Side-chain changes in an antibody against folylpolyglutamate synthase

The surface this antibody Fv covers on folylpolyglutamate synthase from Gammaproteobacteria consists of a glutamate-bearing helix, a neighbouring strand and the loops around them. All structures and binding effects here are computed, not measured.

Target: MSESPRVIFDVAHNPHAAEYLTGRLKTLPKRGRVLAVIGMLHDKDIAGTLAWLKSVVDDWYCAPLEGPRGATAEQLLEHLGKGNVYDSVAQAWQAAIDAAQPEDTVLVCGSFHTVAHVMQVIDAGRIGGE

Starting antibody: VH: QVQLQESGPGLVKPSETLSLTCTVSGFSISSDDAHWVRQAPGKGLEWLGVIFTSGKTKYNTPFTSRLTISVDTSKNQFSLKLSSVTAADTAVYYCARLLDLTANHWGQGTLVTVSS VL: EIVLTQSPDFQSVTPKEKVTITCRASQSVDRNLHWYQQKPDQSPKLLIKHASTLLSGIPSRFSGSGSGTDFTLTINSLEAEDAATYYCQQAYNLPYTFGQGTKLEIK

Folding the sequences together gives this model.
Amino acid sequence: MSESPRVIFDVAHNPHAAEYLTGRLKTLPKRGRVLAVIGMLHDKDIAGTLAWLKSVVDDWYCAPLEGPRGATAEQLLEHLGKGNVYDSVAQAWQAAIDAAQPEDTVLVCGSFHTVAHVMQVIDAGRIGGE
Amino acid sequence: QVQLQESGPGLVKPSETLSLTCTVSGFSISSDDAHWVRQAPGKGLEWLGVIFTSGKTKYNTPFTSRLTISVDTSKNQFSLKLSSVTAADTAVYYCARLLDLTANHWGQGTLVTVSS
Amino acid sequence: EIVLTQSPDFQSVTPKEKVTITCRASQSVDRNLHWYQQKPDQSPKLLIKHASTLLSGIPSRFSGSGSGTDFTLTINSLEAEDAATYYCQQAYNLPYTFGQGTKLEIK
């Protein structure tokens, strides 16, 4: 029925982009938790990117990206120090949506591949539902 | 079909280095993180460490000075070396692929006894 | 390091009874808590992932619940083949840690 929970898509794949996103998130009215669905390429500055986002994200939903450039969910966990790990972006997305309360924000970020995959999952659900 | 199999000496003398190899088939070791876990006789499971697909490692705190995990991608193998062993290191050693939660995979385990 | 404390350490049970095993974490692991079964001389076998998700091929008499710090594994109608040691494991934080184990035996 509503736009609950709020869903934000932002690639945020490097420290500069993450800094910008963090600044924008801090200007939003704080109502609930920020639950992040995250997948990254291993050749990005993962540590630098996540250092910015850690100040605004409450719960992490880590997923691997497919292919030889993808970081594993456990690599993301090691950089974050804590978080939930899943076998796929789709599973992480579903887990975050299932855990979210109406006042929460679900952030989908870390790479273009992560954002695109979640958008495909959402679109597949709408098309299949006729 | 994914399989992991541990191999190495079953008996190691105190103060020496315990050395094990895990041979993997059914997937490329370069595509998943690889873990070592051990279990002392009659005791629980103890996580030792992981080697990530990047080649970086993370070790459990008590082992940071004695443990080395490495990979040989050309042989699809990864290995464990534990230096300066004592009788307390006697255990069954498992290699494992822990994050694939659709089909979590463990080797069958190999007992290593540390005895003088 | 996140410490997982299981209860009880040991339980002798009659077939067909309901069995409950608890796991308490020293700090929140959200839902990133898994349950393993280990029979003598075998490697551990994953039963339940993310607190409550049953793996394919695991009998429906097994179920899991909880989040945060308090978790439960339930066997609704114990069968003789369920005699084993059960471990909880958190994957929320490295190093990964296991509970001390709960041994179930048949009376």

Numbering is sequential along each chain. Each mutant is made from the current lead, initially the starting antibody.

What does heavy-chain D33→N + light-chain K49→T do?

Result: Predicted affinity falls sharply. Heavy-chain D33 hydrogen-bonds to target T72 but lies near the like-charged target E74, while light-chain K49 forms a salt bridge with target D87. The mutant cannot be placed reliably, but losing that bridge may outweigh any relief of repulsion.

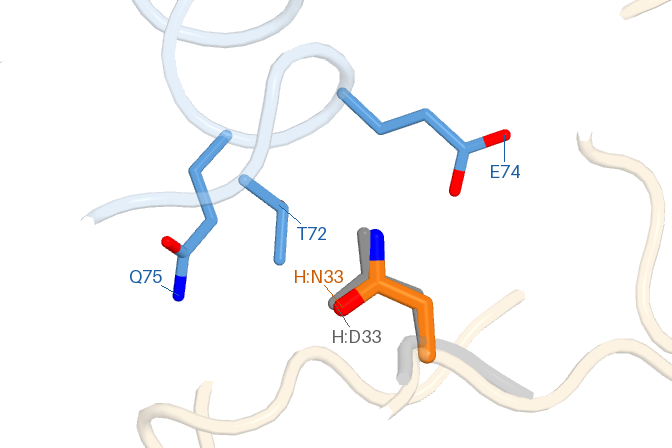
Heavy-chain D33→N on the earlier pose, with the old side chain gray, the new one orange and target T72, E74 and Q75 blue. Throughout, dashed lines are the polar contacts of just the one model drawn; the text counts only contacts that most of the models share.

How does heavy-chain D33→H + F52→N + light-chain D30→H fare?

Result: There is a large fall in predicted affinity, and no dependable model. Heavy-chain F52 lies against target E74, Q75 and E78, a surface that asparagine probably covers poorly. The replaced aspartates also supply hydrogen bonds to target T72 and N84, so no one change can be blamed.

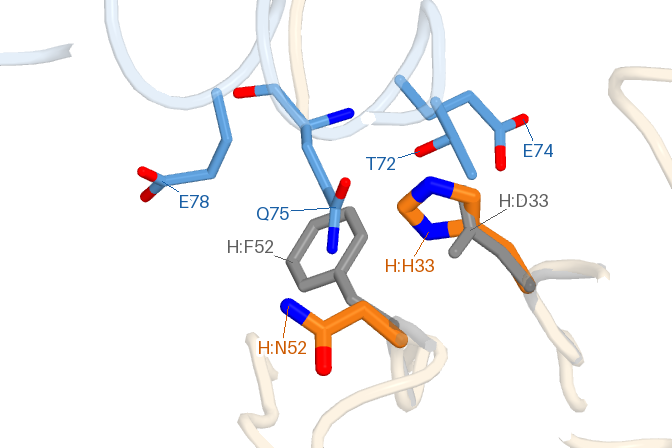
Heavy-chain D33→H + F52→N on the earlier pose, near target T72, E74, Q75 and E78.

What follows from light-chain L94→F?

Result: Predicted affinity rises. Leucine rests against target E78, whereas phenylalanine reaches target L77 as well, plausibly burying more nonpolar helix surface. This mutant becomes the current lead.

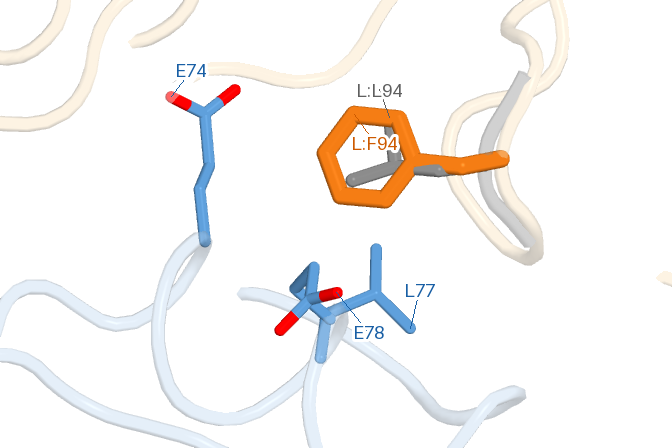
Light-chain L94→F beside target E74, L77 and E78.

What about heavy-chain L99→K + light-chain Y92→N?

Result: Predicted affinity falls steeply. Heavy-chain L99 contacts target V85, and light-chain Y92 lies along target K82, G83 and N84. The new contacts are uncertain, but a charge beside valine or the missing ring could each be costly.

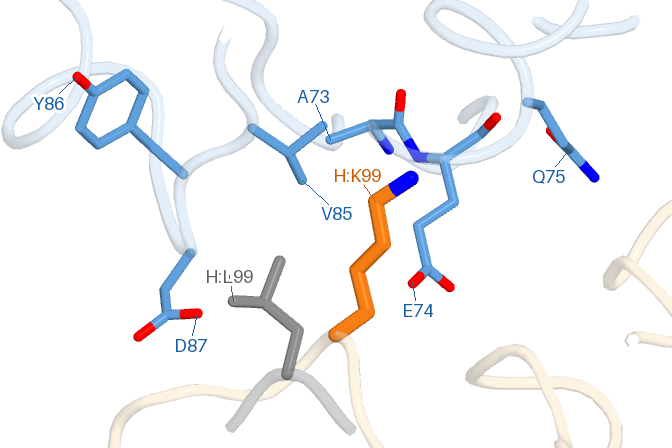
Heavy-chain L99→K on the earlier pose, near target E74, V85 and D87.

What happens with light-chain N32→W + Y96→K?

Result: Predicted affinity falls a long way, leaving the pose unresolved. Light-chain N32 hydrogen-bonds to the backbone of target G83, where tryptophan may be too bulky. Light-chain Y96, which hydrogen-bonds to target E74 and touches L77, changes too, so the effects cannot be separated.

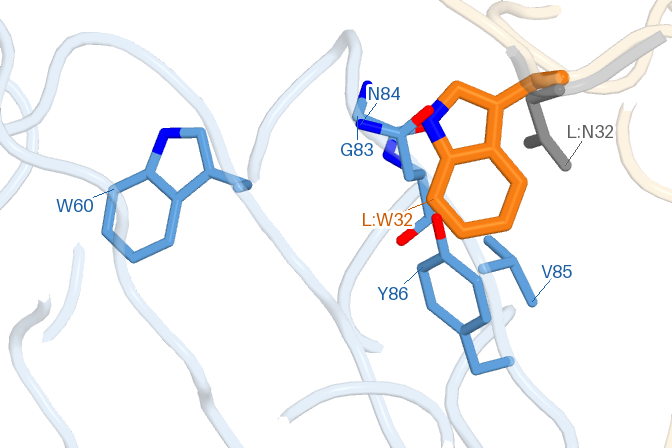
Light-chain N32→W on the earlier pose, near target G83, N84 and V85.

How does heavy-chain L99→I + light-chain H50→Y compare?

Result: The fall in predicted affinity is large. Light-chain H50 hydrogen-bonds to the backbone of target V85 and sits against Y86. Tyrosine may not reproduce that geometry, and isoleucine may fit differently against target V85, though no trustworthy model shows either.

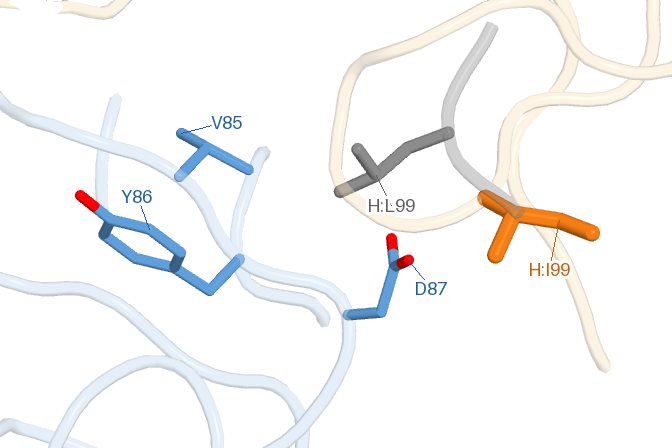
Heavy-chain L99→I on the earlier pose, near target V85, Y86 and D87.

What comes of heavy-chain F52→Y + light-chain A91→T + F94→S?

Result: Predicted affinity falls heavily, and the binding position is unclear. Serine removes the ring covering target L77 and E78, a plausible cost. The other changes add a hydroxyl beside the target helix and enlarge an alanine that grazes target L77, G83 and V85.

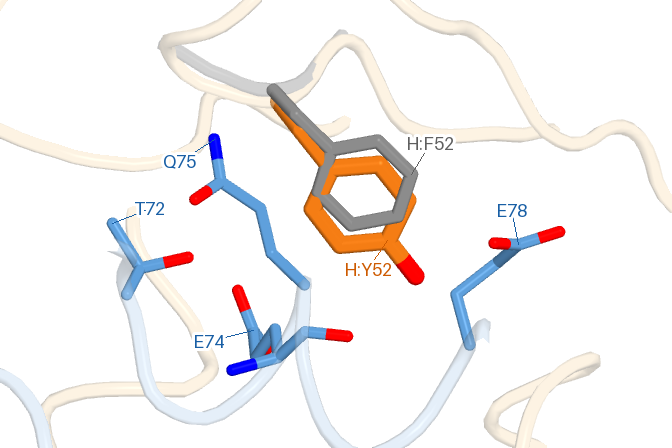
Heavy-chain F52→Y on the earlier pose, near target E74, Q75 and E78.

What does light-chain A91→Q do?

Result: Predicted affinity falls sharply. Alanine only brushes target L77, G83 and V85, so lost contacts do not explain it. No reliable pose emerges, but the longer, polar glutamine may fit poorly among its present neighbours.

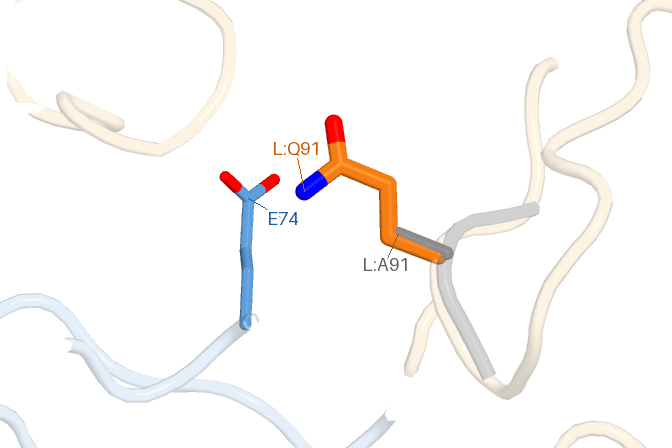
Light-chain A91→Q on the earlier pose, near target E74.

How does heavy-chain K56→H + light-chain H50→V fare?

Result: A steep fall in predicted affinity follows, without a dependable model. In the current lead, heavy-chain K56 forms a salt bridge with target E78, which mostly neutral histidine is unlikely to keep. Valine's side chain also cannot hydrogen-bond to the backbone of target V85.

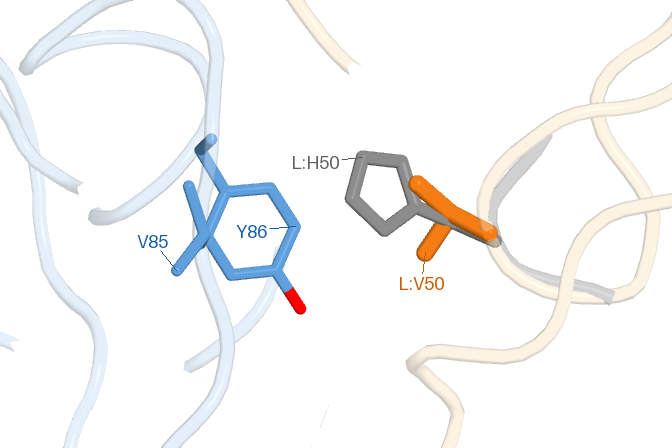
Light-chain H50→V on the earlier pose, near target V85 and Y86.

What about heavy-chain L99→F + light-chain Y92→S + F94→K?

Result: Predicted affinity falls far below that of the current lead. The light chain gives up the rings covering target K82 to N84 and L77 to E78, while a larger residue replaces the leucine beside target V85. Disrupted packing is a reasonable guess, as the new contacts are unresolved.

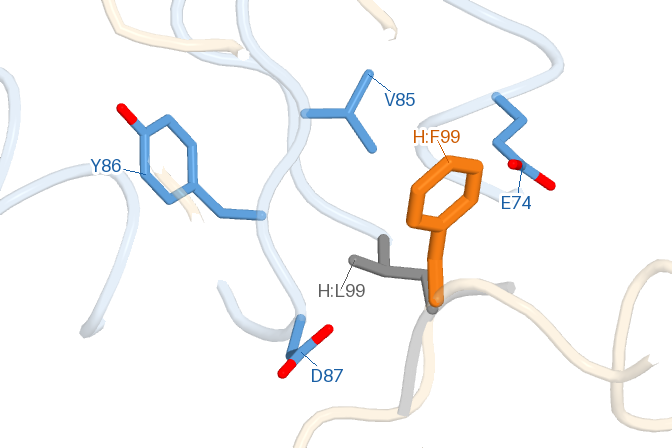
Heavy-chain L99→F on the earlier pose, near target E74, V85 and D87.

What happens with light-chain N32→A + H50→V?

Result: Predicted affinity falls greatly, and the antibody cannot be positioned with confidence. The old side chains hydrogen-bond to the target backbone at G83 and V85. Neither replacement can, suggesting that this exposed backbone prefers polar partners.

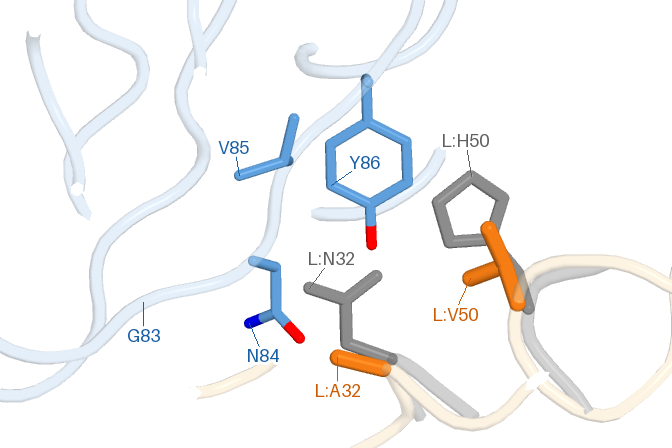
Light-chain N32→A + H50→V on the earlier pose, near target G83 to Y86.

What follows from heavy-chain K56→Y + K58→N + light-chain F94→K?

Result: Predicted affinity falls sharply, and the modelled pose changes. All the old residues engage target E78, the lysines through salt bridges. Now heavy-chain Y56 rests against target G32 and R33, heavy-chain N58 grazes R33, and light-chain K94 pairs with target D59. The shift suggests that the contacts around E78 help anchor the antibody.

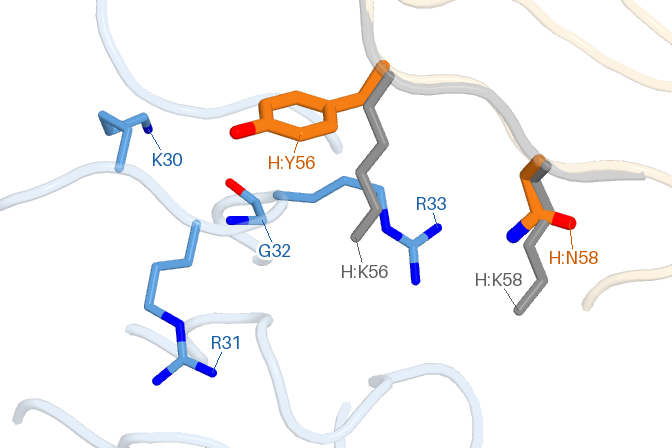
Heavy-chain K56→Y + K58→N near target G32 and R33, with the old antibody laid onto the new pose.

How does heavy-chain F52→W + light-chain N32→D + Y96→F compare?

Result: There is a large fall in predicted affinity, with no reliable structure. Phenylalanine lacks the hydroxyl that bonds to target E74, aspartate brings charge near the backbone of target G83, and tryptophan may crowd the helix. Any of these could contribute.

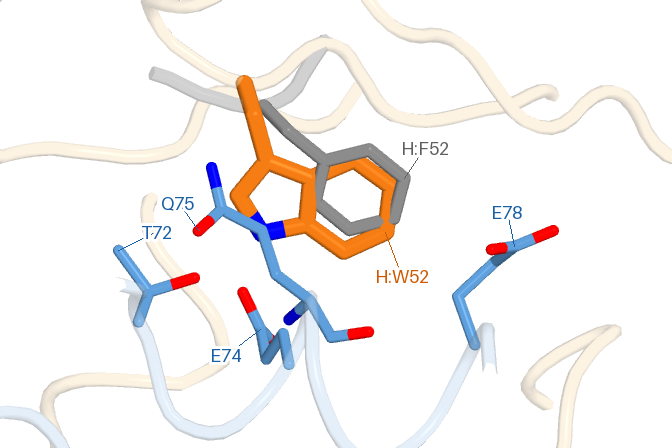
Heavy-chain F52→W on the earlier pose, near target E74, Q75 and E78.

What comes of light-chain A91→Q + Y96→K?

Result: Predicted affinity rises. Where alanine made only glancing contact, glutamine hydrogen-bonds to target E74 and lies against E74 and V85. Lysine replaces tyrosine's hydrogen bond to E74 with a salt bridge. Heavy-chain D33 is no longer near that like charge, although heavy-chain H35 and L99 lose their contacts with target E74 and V85, respectively.

Both changes appeared in earlier mutants that fared badly, so their effects evidently depend on context. The pair is carried forward.

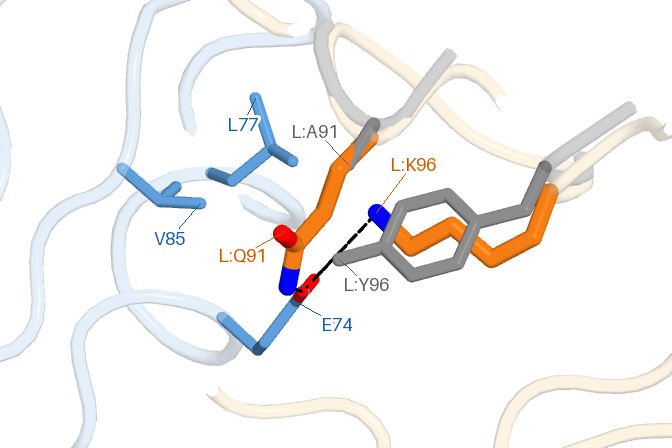
Light-chain A91→Q + Y96→K beside target E74, L77 and V85.

What does heavy-chain D100→G + L101→S + light-chain K96→Y do?

Result: A rise in predicted affinity makes this the current lead. Heavy-chain D100 sat near the like-charged target D87, whereas glycine makes backbone hydrogen bonds to target A73 and D87. Serine only skims target P64 and D87, giving up leucine's packing and backbone bond to D87.

The restored tyrosine and heavy-chain H35 hydrogen-bond to target E74 again, while light-chain Q91 stops doing so. Less repulsion and a more flexible loop may explain the gain, and perhaps why light-chain Q91 is now tolerated alongside Y96, but no change is isolated.

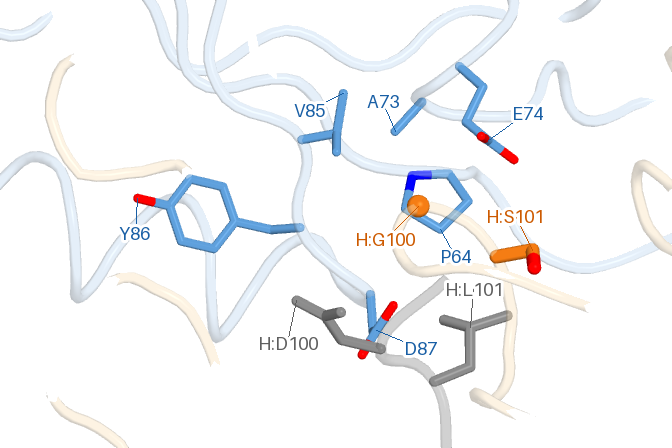
Heavy-chain D100→G + L101→S near target P64, A73 and D87, with the old antibody laid onto the new pose.

How does light-chain D30→I fare?

Result: Predicted affinity falls steeply. Aspartate, though near the like-charged target D59, hydrogen-bonds to and rests against target N84. Isoleucine scarcely reaches either, and light-chain Q91 loses contact with target V85. The N84 interaction appears to be worth more than removing the repulsion.

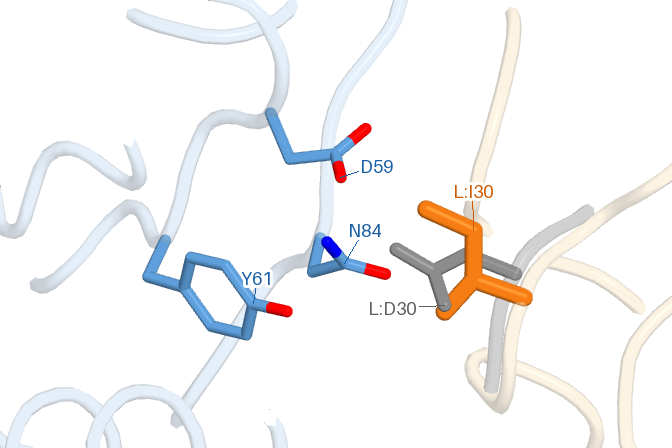
Light-chain D30→I beside target D59, Y61 and N84.

The best design overall carries heavy-chain D100→G + L101→S + light-chain A91→Q + L94→F, with predicted affinity far above that of the start.

Final antibody: VH: QVQLQESGPGLVKPSETLSLTCTVSGFSISSDDAHWVRQAPGKGLEWLGVIFTSGKTKYNTPFTSRLTISVDTSKNQFSLKLSSVTAADTAVYYCARLLGSTANHWGQGTLVTVSS VL: EIVLTQSPDFQSVTPKEKVTITCRASQSVDRNLHWYQQKPDQSPKLLIKHASTLLSGIPSRFSGSGSGTDFTLTINSLEAEDAATYYCQQQYNFPYTFGQGTKLEIK

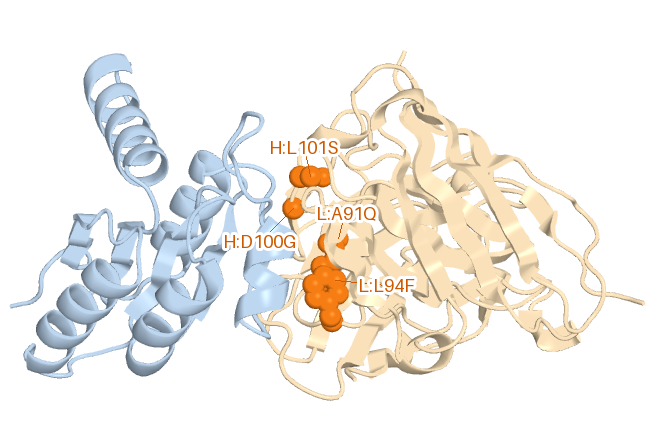
The whole final complex, with the target pale blue, the antibody pale orange and side chains that differ from the start as orange spheres.

On the target helix, the predictions favor aromatic cover from heavy-chain F52 and light-chain F94, the latter being the only gain traced to a single change. They also favor heavy-chain K56 and K58 opposite target E78, and hydrogen-bond donors such as heavy-chain H35 and light-chain Y96 around target E74.

Along the strand and its loops, they favor polar side chains at light-chain 30, 32 and 50 and a ring at light-chain 92. Near target D87, they favor light-chain K49 and small, uncharged residues at heavy-chain 100 and 101. Most of these preferences are inferred from combined changes. The predictions argue against stripping partners from target E78, trading hydrogen-bonding side chains for nonpolar ones, or enlarging light-chain 91 without regard to its neighbours.